Changing a minibinder against a bacterial HAD family phosphatase

The target was a bacterial phosphatase of the HAD family, possibly a single domain of the full protein. The site was a surface of helices, loops and a strand, with both hydrophobic and polar side chains. The structures and all changes in binding were computed predictions, not measurements.

Target sequence: MTAISFVYFDVGGVAIKDFSDTNQWERTLDYLGIPRSLQSEVNKIFKEKDDAMCEGKFHLDEYIPLLNHRLNLAIPNGTLLQEYVIDNFAVNKGIHELIAETKRKVKVGLLTDMYKDMFNDILKKGLLPPTNWDVIIDSSVVGVRKPYEEIYKIAEEMAGVKPEEILFIDNKQKNLDPAVKRGWQTHRYDSSNYRLANQLLAEFLQNNIYKSSQTS

Starting binder, 94 residues: MSREEREKRFREALEAFKESSEASREAIVEVLEAMEAGFLGEESEESAKKVMEEKLRKLSKEELRKVARQIASVLGPWSEDFKEVQRLIARLLL

Each round changed the parent, the best binder so far, and was compared with it.

Round 1 made R65Q in the binder's fourth helix and R87L in its fifth. The starting design had no reliable pose, so neither arginine had assignable contacts. The calculation disfavored the pair. The variant also lacked a dependable pose, leaving no structural explanation, and was dropped.

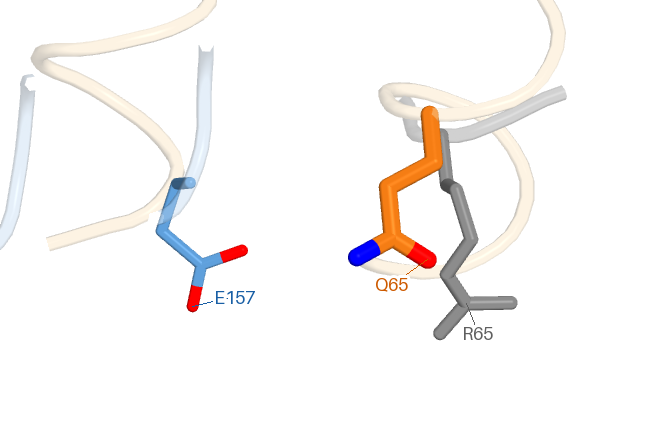
R65Q near target Glu157, with the old binder laid onto the new pose, the old side chain gray, the new one orange and target residues blue. Throughout, dashed lines are the polar contacts of just the one model drawn; only those that persist from model to model count as bonds in the text.

Round 2 made A68S in the fourth helix, where the alanine's contacts were likewise unknown. This variant was far superior by the score and became the parent. The binder now had a credible pose, with Ser68 just grazing target Met158. So light a contact hardly explained so large a gain.

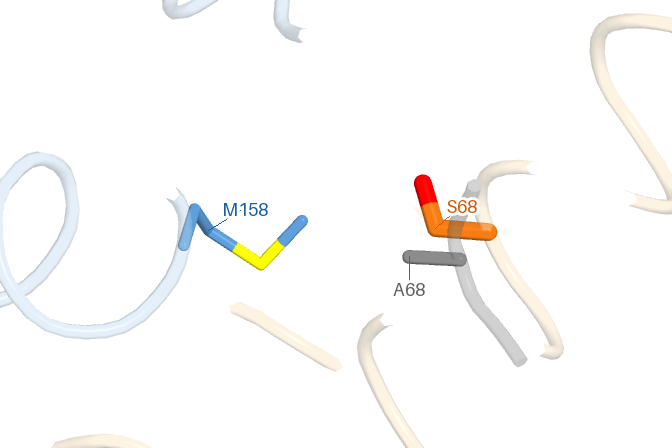
A68S beside target Met158.

Round 3 made W78E in the loop between the fourth and fifth helices. The tryptophan had rested against target Asn120 and hydrogen-bonded to it through the binder's backbone. The calculation favored the change, and it was kept. Glu78 preserved both contacts, so they did not explain the gain, though the large aromatic ring appeared unnecessary.

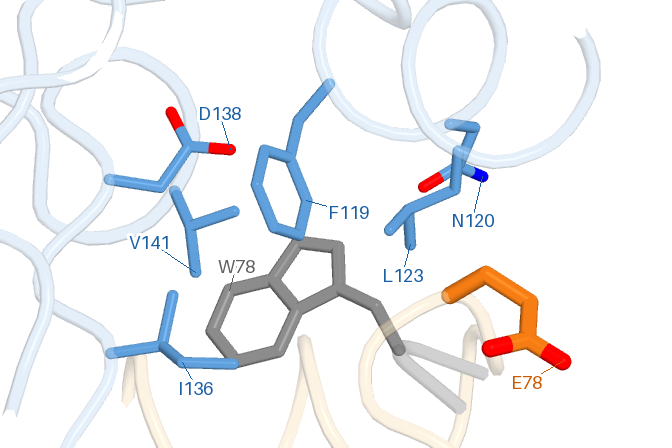
W78E with target Phe119, Asn120 and Leu123.

Round 4 combined Q86E in the fifth helix with L94M at the binder's C-terminus. Gln86 had hydrogen-bonded to the backbone of target Ile136 and lain against Val141. Leu94 had packed against target Glu150 and Ile154, with its backbone bonded to Lys153. The pair proved inferior by the score and was discarded. Glu86 only brushed target Ile136, Val141 and Met158. Met94 traded target Glu150 for Val144, and binder Leu93 gained contact with target Ile154. A charge among hydrophobic groups may have been costly, but neither change was isolated.

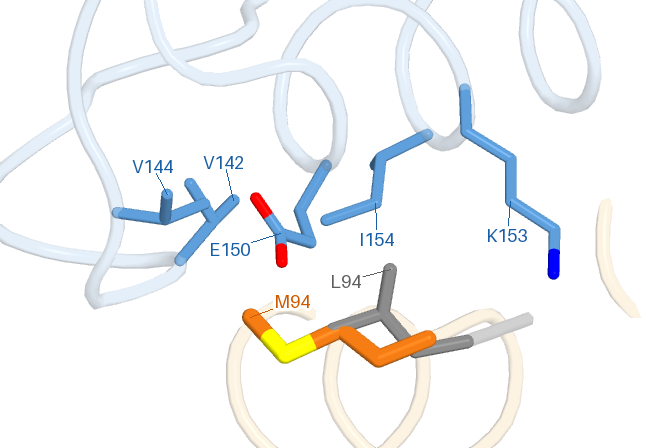
L94M with target Val144, Glu150, Lys153 and Ile154.

Round 5 paired K61R in the fourth helix with K83V in the fifth. Lys61 had formed a salt bridge with target Glu157, while Lys83 had hydrogen-bonded to target Asn120 and packed against Val141. The calculation strongly disfavored this variant, and the parent stayed. No reliable pose remained. Arginine retains a positive charge, whereas valine lacks lysine's reach and hydrogen-bonding group, so K83V was the likelier cause, though it was not tested alone.

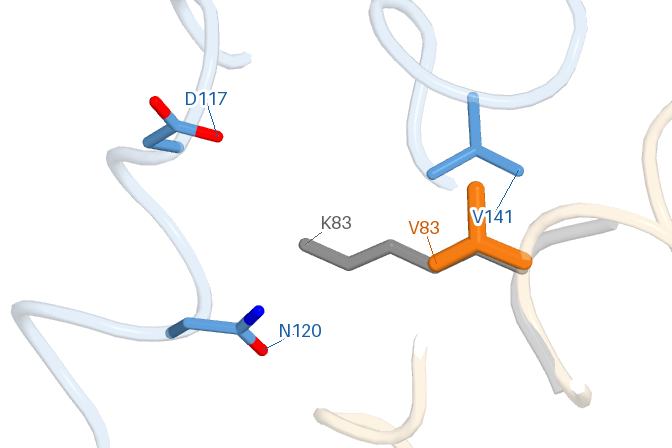
K83V with target Asp117, Asn120 and Val141.

Round 6 introduced A72Q and S73D in the fourth helix, where neither old residue had touched the target consistently. Superior by the score, this variant became the parent. Gln72 hydrogen-bonded to the backbone of target Trp133, Asp73 skimmed target Asn132, and binder Pro77 lost its packing against target Ile136. Longer polar side chains plausibly helped reach this target loop, but the credit belonged to the pair.

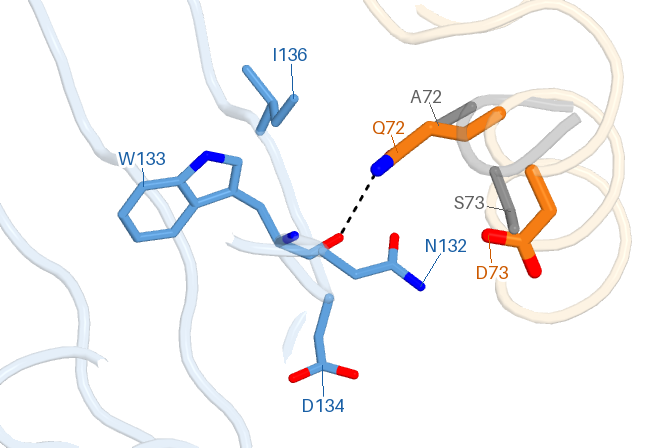
A72Q and S73D with target Asn132, Trp133 and Asp134.

Round 7 made E43M at a binder loop position without steady target contact. The score was essentially unchanged, and the parent was retained. Met43 also stayed clear of the target, which probably explained the indifference.

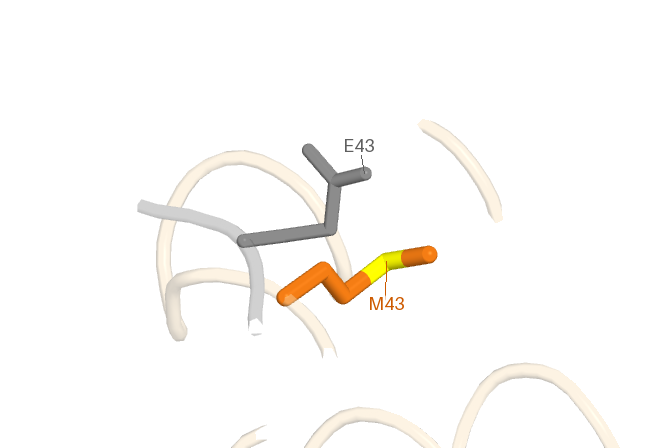
E43M, with no target residue close enough to be drawn.

Round 8 joined P77A, in a binder loop, with Q86M. Pro77 had lightly touched target Asn120, Leu123 and Ile136, and Gln86 had bonded to the target's Ile136 backbone. The calculation had no preference, so neither change was kept. Ala77 made similarly faint contacts, and Met86 packed against target Met158. Two other hydrogen bonds disappeared, from binder Arg87 to the backbone of target Val141 and from the backbone of binder Leu94 to target Lys153. New packing may have offset the lost bonds.

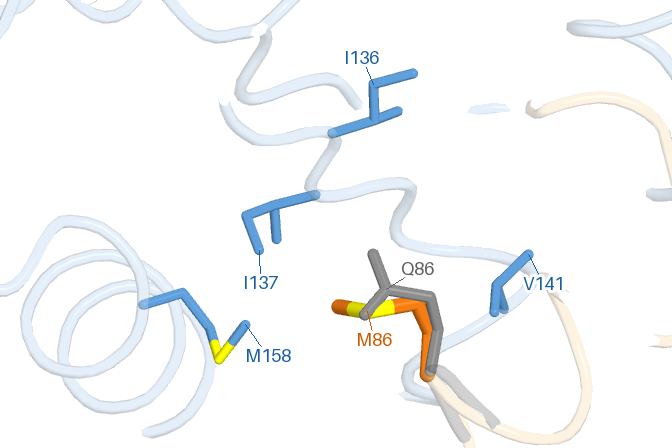
Q86M in the P77A variant, with target Ile136, Val141 and Met158.

Round 9 tried S24V with Q86M. Ser24, in a binder loop, had no lasting target contact, while Gln86 had its bond to target Ile136. The variant scored about level with the parent and was set aside. Val24 made no steady contact either. Met86 again met target Met158, and binder Pro77 regained its packing against target Ile136, without a net predicted benefit.

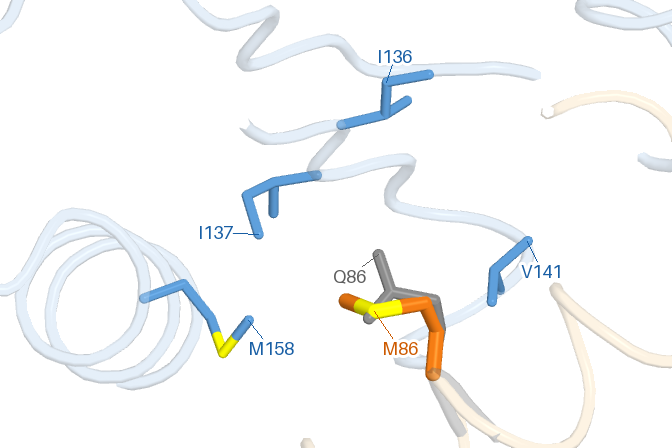
Q86M in the S24V variant, with target Ile136, Val141 and Met158.

Round 10 made Q72K and L94A. Gln72 had bonded to the backbone of target Trp133, and Leu94 had contacted target Glu150, Lys153 and Ile154. The pair was disfavored by the calculation and dropped. Lys72 kept the bond and added another to target Asn132, but Ala94 merely grazed target Lys153. The lost leucine packing seemed the more likely cost, although the changes were not separated.

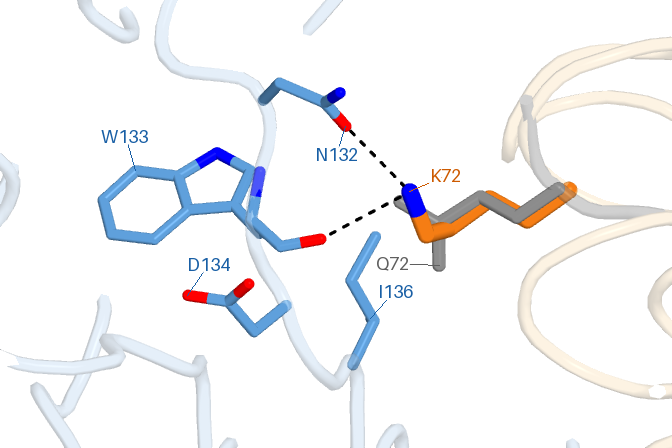
Q72K with target Asn132, Trp133 and Asp134.

Round 11 tested Q86M alone, replacing the glutamine bonded to target Ile136. It was neither superior nor inferior by the score, and Gln86 stayed. Met86 packed against target Met158, while binder Pro77 and Leu93 gained packing against target Ile136 and Ile154, respectively. The hydrogen bonds of binder Arg87 and Leu94 were lost. Polar bonding and hydrophobic packing thus appeared roughly interchangeable here.

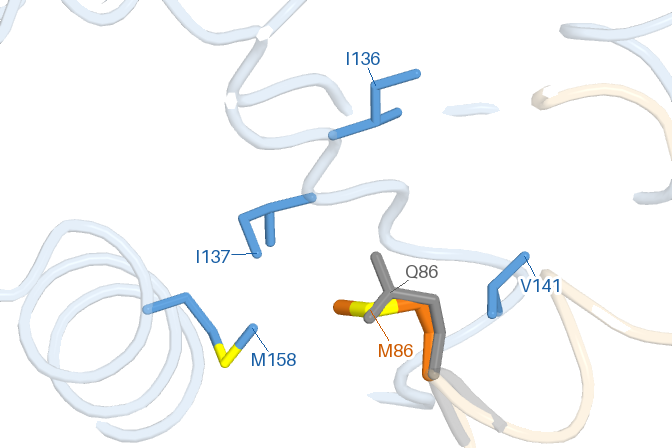
Q86M alone, with target Ile136, Val141 and Met158.

Round 12 combined S21D, at a binder loop position with no steady target contact, and Q86M, again replacing the partner of target Ile136. The calculation was indifferent, and the parent stood. Asp21 stayed off the interface. Met86 and Pro77 packed as in round 11, and the same bonds were lost, though binder Arg87 now lay against target Val141. The added charge apparently contributed little.

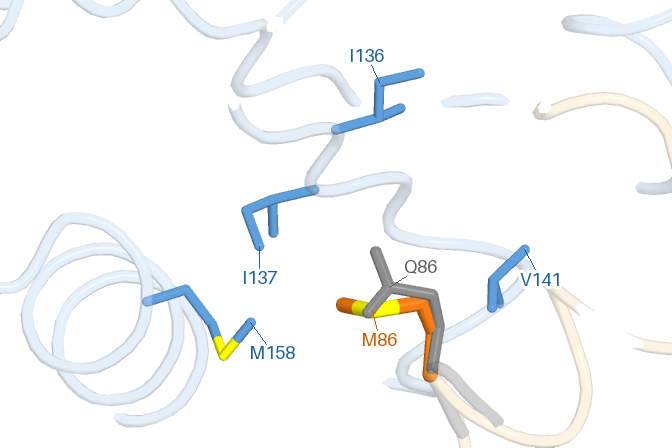
Q86M in the S21D variant, with target Ile136, Val141 and Met158.

Round 13 made L94I, replacing the leucine that contacted target Glu150, Lys153 and Ile154. The score hardly moved, so leucine was retained. Ile94 preserved the packing against target Glu150 and Ile154 but lost the backbone bond to Lys153, suggesting that a branched hydrophobic side chain mattered more than that bond.

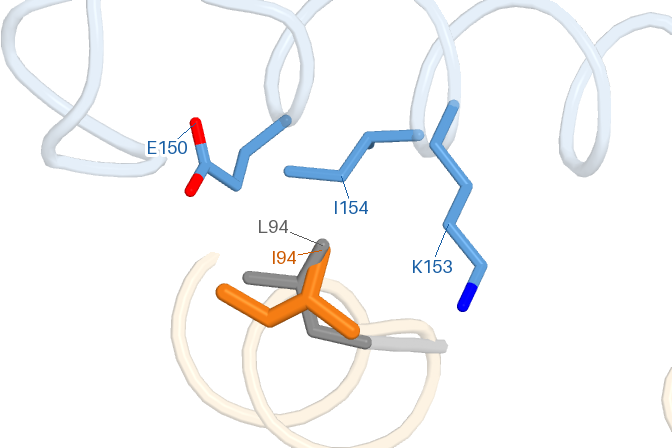
L94I with target Glu150, Lys153 and Ile154.

Round 14 made E78D, shortening the residue whose backbone bonded to target Asn120. The calculation rated the two about equally, and Glu78 stayed. Asp78 kept the bond, as expected of a contact that does not use the side chain.

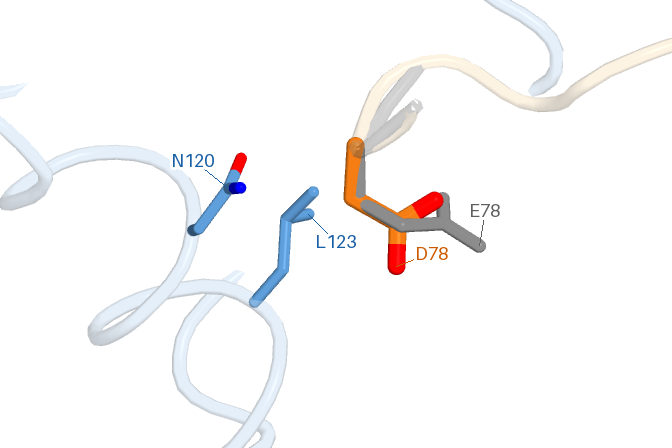
E78D with target Asn120 and Leu123.

Round 15 paired F39L in the second helix with Q86M. Phe39 had no consistent target contact, while Gln86 bonded to target Ile136. The result was a near tie by the score and was not carried forward. Leu39 remained off the interface, and the contact changes of round 11 recurred. Binder Arg69 also no longer sat close to the like charge of target Lys103, with no evident net benefit.

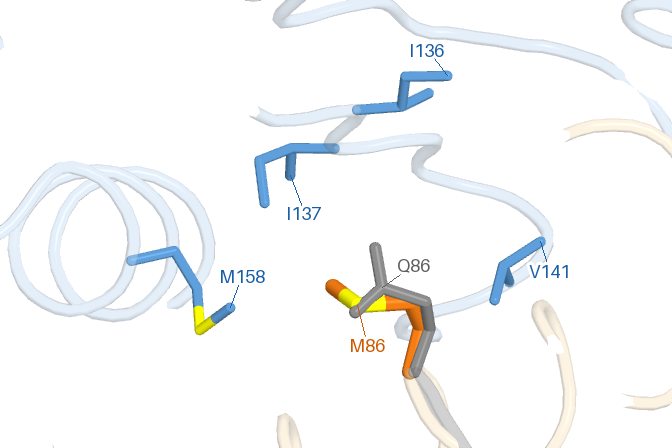
Q86M in the F39L variant, with target Ile136, Val141 and Met158.

Round 16 made R69K and Q72L in the fourth helix. Arg69, near target Lys103, had formed a hydrogen bond with target Asn132 and a salt bridge with Asp134. Gln72 had bonded to the target's Trp133 backbone. The calculation favored neither variant nor parent, so the parent remained. Lys69 bonded to target Asn132 and the Trp133 backbone, and lay against Asp134 without a salt bridge. Leu72 packed against target Ile136, while binder Leu94 lost its backbone bond. Lysine's takeover of the Trp133 bond may have compensated for the missing glutamine.

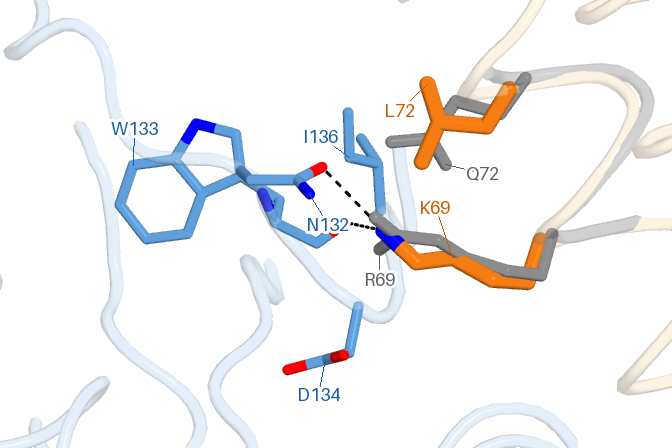
R69K and Q72L with target Asn132, Trp133, Asp134 and Ile136.

The best design overall came from round 6 and carried A68S, A72Q, S73D and W78E. It was far superior to the start by the score, and its interface was predicted with confidence.

Final binder: MSREEREKRFREALEAFKESSEASREAIVEVLEAMEAGFLGEESEESAKKVMEEKLRKLSKEELRKVSRQIQDVLGPESEDFKEVQRLIARLLL

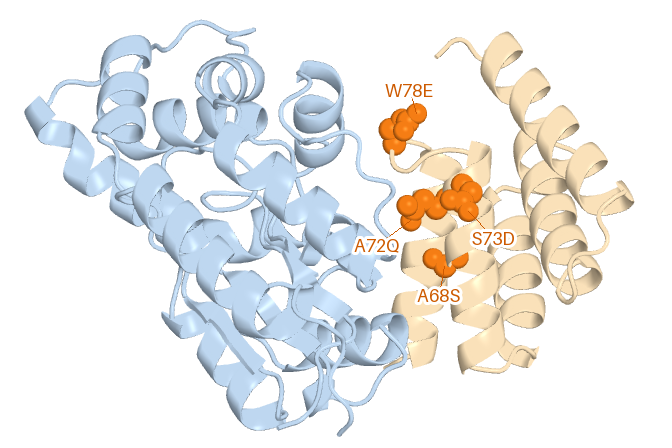
The final complex, with the target pale blue, the binder pale orange and side chains that differ from the start as orange spheres.

Against this target, the predictions favored an interface carried by the binder's fourth and fifth helices. Along the fourth, long polar side chains served: Lys61 and Arg65 at target Glu157, Arg69 at target Asn132 and Asp134, and Gln72 at the target's Trp133 backbone. Serine was strongly preferred to alanine at binder position 68, and an acidic residue suited position 78, whose backbone bonded to target Asn120.

Along the fifth helix, binder Lys83 reached target Asn120 and Val141, Arg87 bonded to the target's Val141 backbone, and position 86 accepted glutamine or methionine. Binder Ala90, Leu93 and a leucine or isoleucine at 94 supplied hydrophobic packing around target Val142, Ile154 and Met158. Evidence from paired changes argued for caution about shortening binder residues 83 or 94, or placing an acid at 86. Changes away from the interface offered no predicted gain.